# Nanobody design against a Streptomyces DUF3168 domain-containing protein

Target sequence: MASRVPEVIARLVALGKADPLLAGVYVSDGPEVTATSRPDWLIIGFDGDPNGDFEAAQSVVEWTDLGGTGREEEFQVTCAAATKRGDTNAPAARLRVEEIGARPEVWLRDDPTLGLPSLTAWVSGTRLVQDQTDNGVQTVLLMTVSGRAFT

Starting nanobody, numbered sequentially along the chain: QVQLQESGGGLVQAGGSLRLSCAASGNISSLYITGWYRQAPGKERELVASINIFGFTYYADSVKGRFTISRDNAKNTVYLQMNSLKPEDTAVYYCAADNNPLLTMRDFAKGDAKYWGQGTQVTVSS

A model of the two together, with the target as the first chain:
């Protein structure tokens, strides 16, 4: 049985790349390492589970009691909005990652199915991390996209 | 599990350059931050430079402007370009990495990284 998680990641990436309010934001499927001049990122499937599980996503599959023919998958996909600035303006950095991170919440509010059959998803939590570096302030908003799917 | 393998150390005259490489293997998609520590004889290990998956970098004051950390995704390798080397840069250089996305660059500097390489010697002659 194949997980529905890859479809979810692909749809979120497509939404991010198509979103005009994310113009200038580097949207990626998982972590990408190219040092770029772009100050802003949205990473879908960011593999940095705060609990140390080494997974970009987690899923649990259980059989439903529908005559033994249905399966339910519960999943979590970690995403990250990130910005770096050349100054020490922490409030602006926080505002910027919140602006970027608001987009997945809007997409899932507008269509919790992501256009996928037998699936619903939502943002279930966020965590903000801020750091001072050699080149100014860096801020990351970690977001968990949770959902359920029937296969 | 992640394995880190350093290379590129050696003997160089003052003013010279070296590039260290840290190749990662195993379950490397979970590495949030990678960096280089160094330890000279009789001294405490210190963080020299680090880079995270967003390209955010840190440099110790003693190496700013001379060292550059970078990452190559295609090779799963982090590099430390060391220019204008001084005798006081002589040390064993260790690659270190961690998979905790809540770990700040300052917290990484405390030396509690989850994964460590074996180290490579850099010797700068006067």
């Amino acid at each position: 049985m194949a997980s529905r998680v890859p479809e979810v990641i692909a749809r979120l990436v497509a939404l991010g790349k198509a979103d005009p309010l994310l113009a200038g934001v580097y949207v990626s499927d998982g972590p990408e390492v190219t040092a770029t001049s772009r100050p802003d990122w949205l990473i879908i499937g960011f593999d940095g589970d705060p609990n140390g599980d080494f997974e970009a996503a987690q899923s649990v599959v259980e059989w439903t009691d529908l005559g033994g023919t249905g399966r339910e998958e519960e999943f979590q996909v970690t995403c990250a909005a990130a910005t770096k600035r050349g100054d020490t303006n922490a409030p602006a950095a926080r505002l910027r990652v919140e602006e970027i991170g608001a987009r997945p919440e809007v997409w899932l509010r507008d269509d919790p199915t992501l256009g996928l059959p037998s699936l619903t998803a939502w943002v279930s939590g966020t965590r903000l991390v801020q750091d001072q570096t050699d080149n100014g302030v860096q801020t990351v908003l970690l977001m968990t996209v949770s959902g359920r799917a029937f296969t | 599990q992640v394995q880190l393998q350093e290379s590129g150390g050696g003997l160089v005259q003052a003013g010279g350059s070296l590039r260290l490489s840290c190749a990662a293997s195993g379950n490397i998609s979970s590495l949030y931050i990678t960096g280089w520590y160094r330890q000279a004889p009789g001294k405490e290990r210190e963080l020299v430079a680090s880079i995270n998956i967003f390209g955010f970098t840190y440099y110790a004051d003693s190496v700013k402007g001379r060292f550059t950390i970078s990452r190559d995704n295609a090779k799963n390798t982090v590099y430390l370009q060391m220019n204008s080397l001084k005798p006081e840069d002589t040390a064993v250089y260790y690659c270190a990495a961690d998979n905790n996305p809540l770990l700040t660059m300052r917290d990484f500097a405390k030396g509690d990284a989850k994964y460590w390489g074996q180290g490579t010697q850099v010797t700068v002659s006067s």

All structures and binding effects here come from computation, not measurement.

## Step 1: N27Y/Y32E

In the binder's CDR1, N27 has no steady target contact, while Y32 grazes target F46 and V140. The predicted effect of N27Y/Y32E on binding is unfavorable. The variant cannot be placed confidently on the target, possibly because glutamate brings a charge to a nonpolar patch. Neither swap is kept.

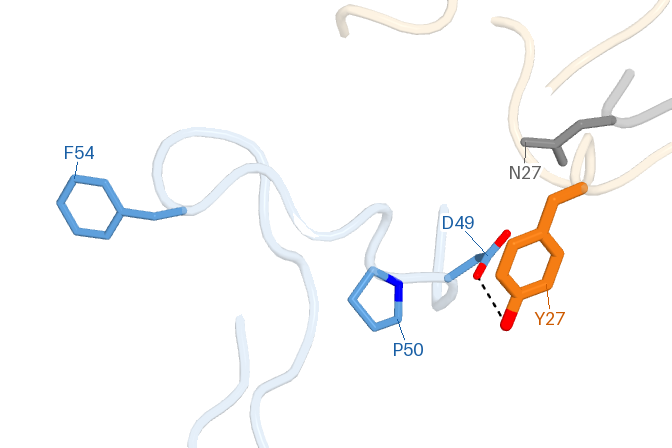
N27Y near target D49, P50 and F54, with the old side chain gray, the new one orange and target residues blue. In every panel, a dashed line is a polar contact in that particular model; the text counts only contacts that most of the models share.

## Step 2: F54Y/P101N/L102D/M105Y

Binder F54, in CDR2, nestles among target W41, I43, F46, A80, A82 and V140. In CDR3, P101 meets target F46, G48, D49 and L142; L102 meets target R127, V129 and L142; and M105 rests on target D131, hydrogen-bonding to it through the backbone.

With these swaps in place, the binder is expected to bind worse, so the starting design stays. No reliable pose emerges. Added polarity at binder positions 54 and 101 may suit their largely hydrophobic surroundings poorly.

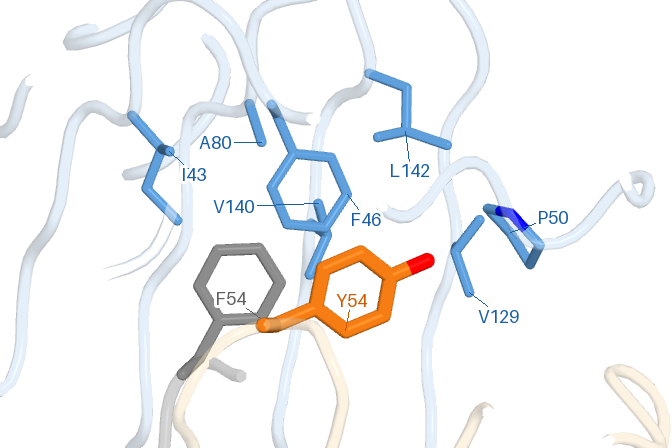
F54Y among target I43, F46, A80 and V140.

## Step 3: I53T/Y58N/M105I/K114D

In CDR2, I53 lies against target P31 and F46, and Y58 has no steady partner. In CDR3, M105 contacts target D131 and K114 brushes target F54. The variant shows a predicted affinity loss and is dropped. Its binding geometry is uncertain, but threonine may cover the target's proline and aromatic ring less well than isoleucine.

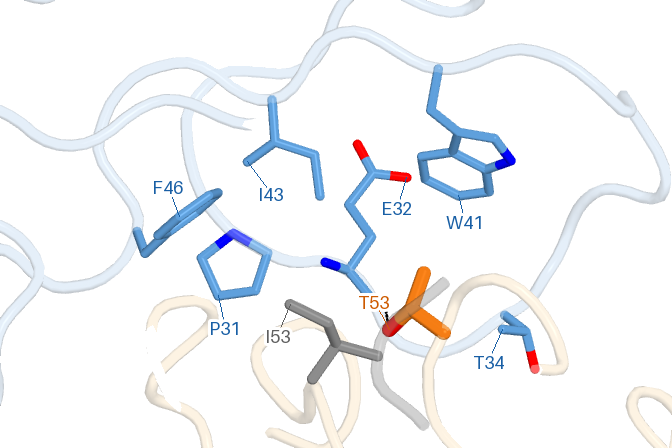
I53T beside target P31, I43 and F46.

## Step 4: F56Q/Y58V

These CDR2 swaps replace F56, which fits against target W41, T83, K84 and Q138, and the unengaged Y58. The computed effect on binding is unfavorable, and the starting design stands. No dependable pose results. Glutamine probably cannot match a flat ring's packing against tryptophan and the aliphatic stem of lysine, though Y58V may also matter.

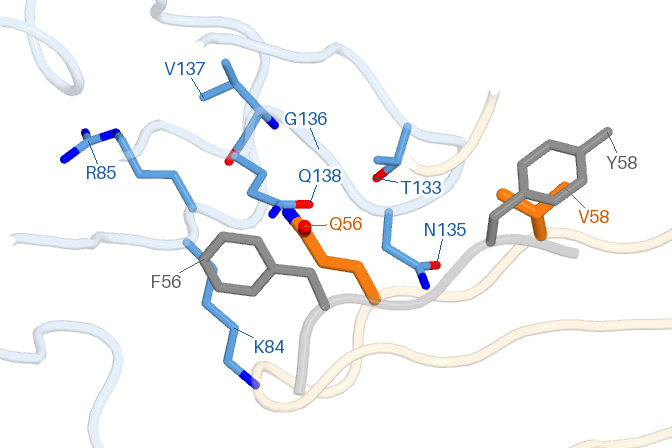
F56Q/Y58V near target K84, T133 and Q138.

## Step 5: S29N/G55I/F56R/Y59I

Binder S29 and G55 lightly touch target D47 and K84, respectively. Binder F56 also leans on K84, while its CDR2 neighbor Y59 makes no lasting contact. With these swaps, modelled binding is worse, and none is kept. The placement is unresolved. Arginine could repel target K84, and isoleucine could crowd the space glycine leaves.

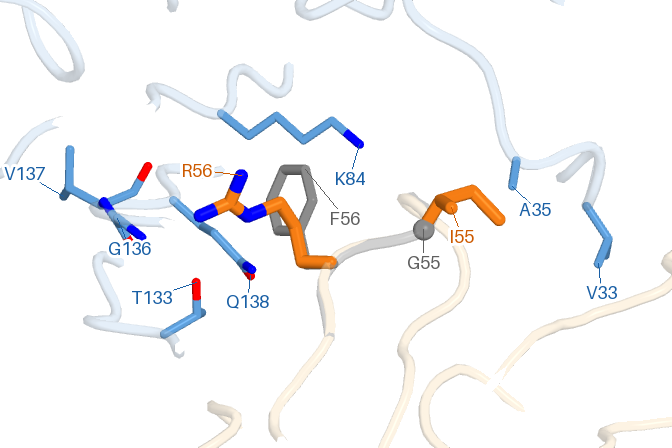
F56R/G55I overlaid on the earlier design's pose, near target K84 and Q138.

## Step 6: F56Q/M105I

This pair removes the binder's F56 ring from beside target W41 and K84, and replaces the methionine on target D131. Predicted affinity falls, so the starting design remains. No clear pose is found. F56Q now appears in two losing variants, suggesting that the ring matters, although neither isolates it.

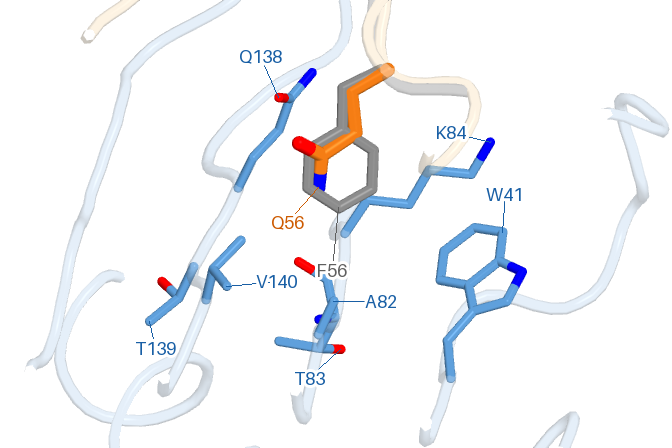
F56Q overlaid on the earlier design's pose, beside target W41, T83 and K84.

## Step 7: Y58R/P101I/T104H/K114Y

In CDR3, P101 sits against target F46, G48, D49 and L142, T104 rests on target D131, and K114 skims target F54. Binder Y58 has no regular contact. The predicted effect on binding is unfavorable, and the swaps are discarded. New contacts cannot be assigned, but losing proline's rigid backbone might loosen CDR3.

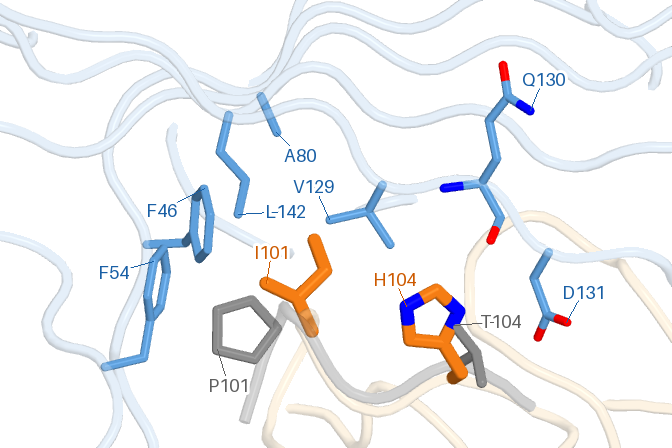
P101I/T104H near target F46, D131 and L142.

## Step 8: N27W/S30K/F56Y/Y58S

Binder S30 makes a backbone hydrogen bond to target D47, and binder F56 occupies the patch around target W41. Binder N27 and Y58 lack steady partners. With these swaps, binding is expected to weaken, and they are set aside. The pose is indeterminate. Extra bulk in CDR1 or the hydroxyl at position 56 may fit poorly.

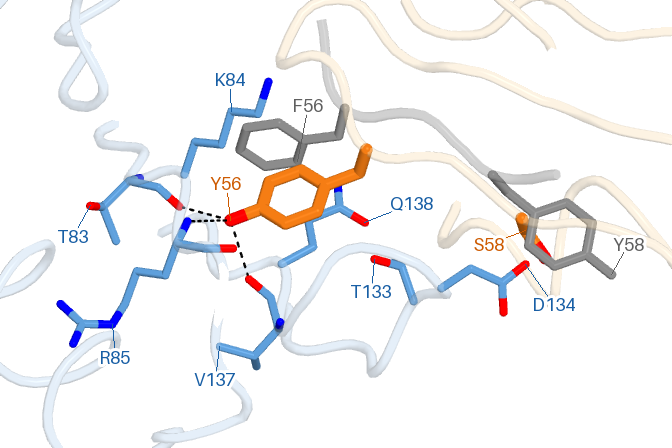
F56Y/Y58S near target T83, K84, T133 and Q138.

## Step 9: S30I/Y115M

Binder S30 bonds to target D47 through its backbone, while Y115 in CDR3 has no stable target contact. The variant gives a predicted affinity loss and is not kept. It has no trustworthy pose. The contacts do not explain this, since a backbone bond can survive a side-chain change.

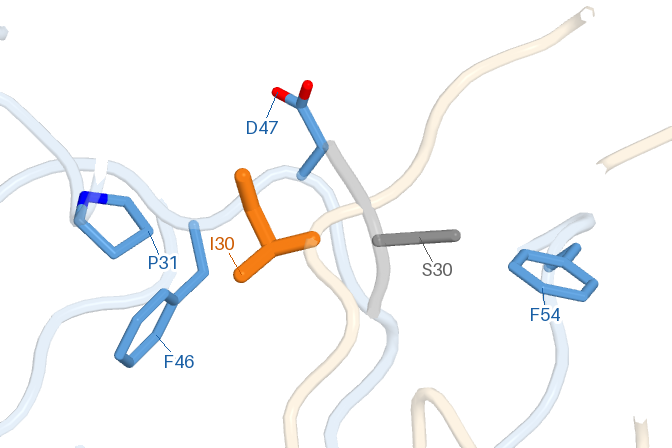
S30I near target F46, D47 and F54.

## Step 10: N27D/I53V/Y58E/Y59V

Of these binder residues, only I53 steadily touches the target, at P31 and F46. The modelled effect on binding is unfavorable, leaving the starting design in place. The complex is poorly defined. Valine may be too short to fill the space, or the added negative charges may disfavor a site already rich in acidic residues.

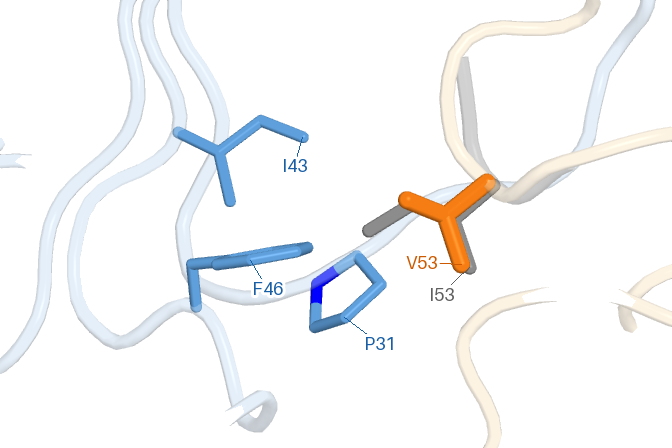
I53V overlaid on the earlier design's pose, beside target P31, I43 and F46.

## Step 11: S29L/Y32I

Both CDR1 residues make only glancing contact, S29 with target D47 and Y32 with target F46 and V140. With S29L/Y32I in place, the binder is predicted to bind worse, and the pair is dropped. No convincing pose appears. Such light contacts explain little, though the loop's shape may depend on these residues.

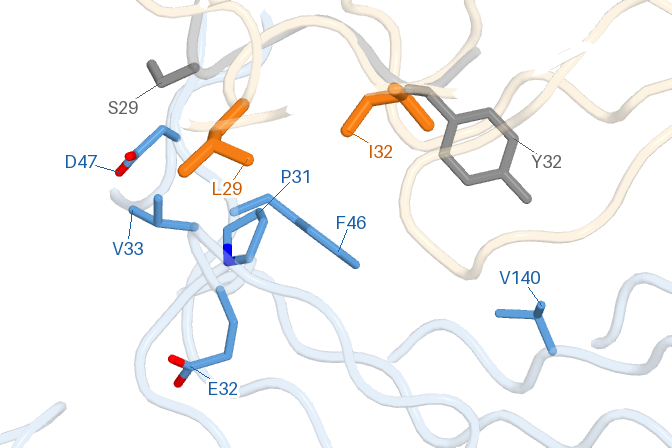
S29L/Y32I near target F46, D47 and V140.

## Step 12: S30T/I53V/G55Q/F56Y

Binder S30 bonds to target D47. In CDR2, I53 meets target P31 and F46, G55 grazes target K84, and F56 lies against target W41, T83, K84 and Q138. Computed affinity drops, and nothing is carried forward. The variant's position is uncertain. Most of these swaps are conservative, so CDR2 may need a close fit, or its glycine may be hard to replace.

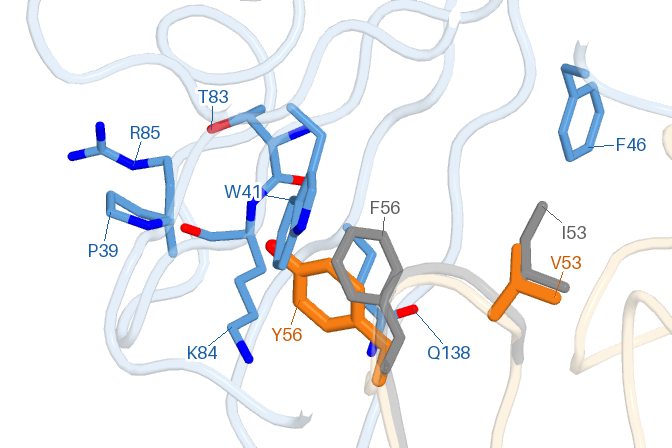
F56Y/I53V overlaid on the earlier design's pose, near target W41, F46 and K84.

## Step 13: F56Y/Y115W

Binder F56, beside target W41 and K84, gains a hydroxyl, and binder Y115, which has no steady partner, gains a larger ring system. The predicted effect on binding is unfavorable, so the start is still the best design so far. No firm pose is obtained. Every variant containing F56Y has lost, hinting that aromaticity alone is insufficient, but other swaps always accompany it.

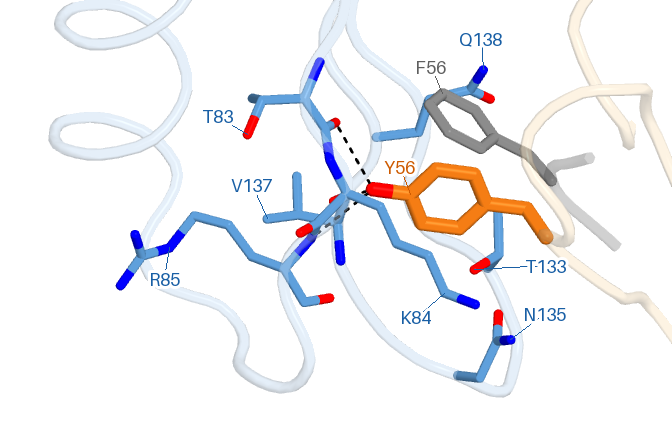
F56Y near target T83, K84 and Q138.

## Step 14: S29G/Y58N/M105Y/K110R

Binder S29 brushes target D47, and binder M105 rests on and hydrogen-bonds to target D131. Y58 in CDR2 and K110 in CDR3 have no steady contacts. With these swaps in place, the binder is predicted to bind far better, and this becomes the best design so far.

The pose shifts. Binder N58 hydrogen-bonds to target T133 and N135 and packs against T133. Binder Y105 keeps the backbone bond to target D131 but now leans on T133. Binder G29 and R110 make no steady contact. Elsewhere, binder F54 and T57 gain backbone hydrogen bonds to target W41 and N135, respectively, and binder F56 reaches target P39.

A compact amide plausibly suits this polar target loop better than a bulky ring, letting CDR2 settle in. Yet Y58N and M105Y each appear in a losing variant (steps 3 and 2), so their value may depend on the accompanying swaps, and no single swap can take the credit.

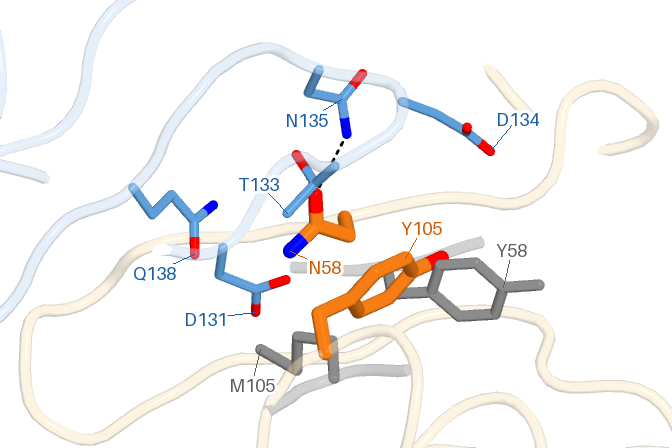
M105Y/Y58N beside target D131, T133 and N135.

## Step 15: L102G/D107E

In CDR3 of the best design so far, L102 lies against target R127 and L142, and D107 has no steady contact. The variant gives a predicted affinity gain, and both swaps are kept.

Binder G102 only skims target R127, V129 and L142, and binder E107 remains unengaged. Binder V2 and S30 now touch target F54. Binder N58 trades its hydrogen bond to target N135 for one to Q138, and binder Y105 loses its packing against target T133. Glycine may let the loop relax and the binder reseat, outweighing the lost leucine contacts, although D107E could contribute.

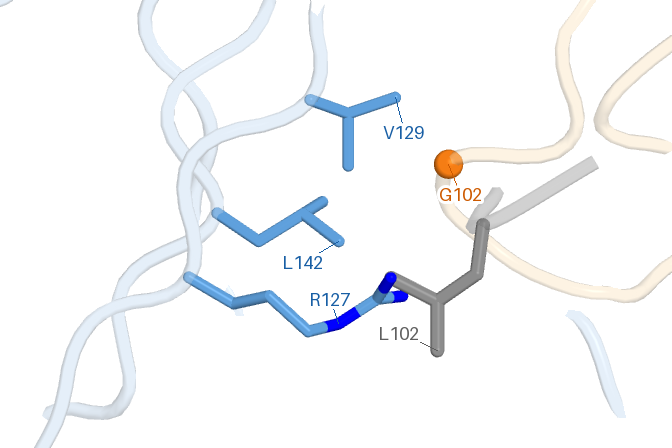
L102G beside target R127, V129 and L142.

## Final design: S29G/Y58N/L102G/M105Y/D107E/K110R

The best design overall combines steps 14 and 15. Its predicted binding is far better than the start's, and its interface is modelled with confidence.

Final sequence: QVQLQESGGGLVQAGGSLRLSCAASGNIGSLYITGWYRQAPGKERELVASINIFGFTNYADSVKGRFTISRDNAKNTVYLQMNSLKPEDTAVYYCAADNNPGLTYREFARGDAKYWGQGTQVTVSS

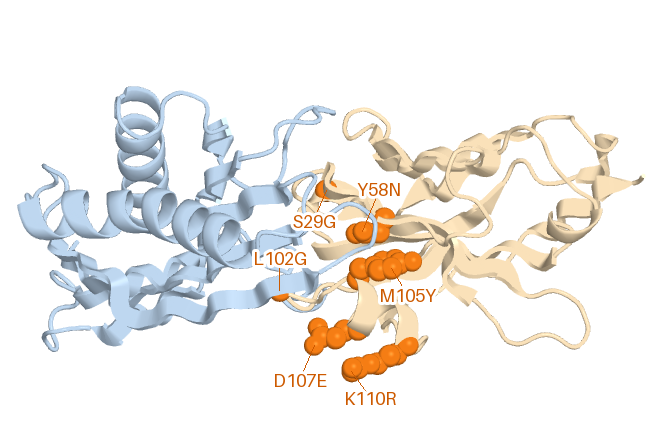
The final complex, with the target pale blue, the binder pale orange and side chains that differ from the start as orange spheres.

## What the predictions favor

The predictions favor a hydrophobic CDR2 core: I53 against target P31, I43 and F46; F54 among target W41, I43, A80, A82 and V140; and F56 against the patch around target P39, W41 and K84. In CDR3, P101 adds a rigid nonpolar contact with target F46 and L142.

Beside this core, they favor polar partners for the target stretch from D131 to Q138. Binder N58 offers a small hydrogen-bonding side chain, and binder T57 and Y105 bond through their backbones. Target D131 also receives packing from binder T104 and a salt bridge from binder R106. Binder position 102 needs no bulk and does well as glycine in this setting.

The predictions argue against shrinking binder I53, adding polarity or charge at binder F54 or F56, and replacing binder P101. Variants altering binder S30, Y32 or G55 also fare worse. Each caution rests on combined swaps, so the effect of any single position remains an inference.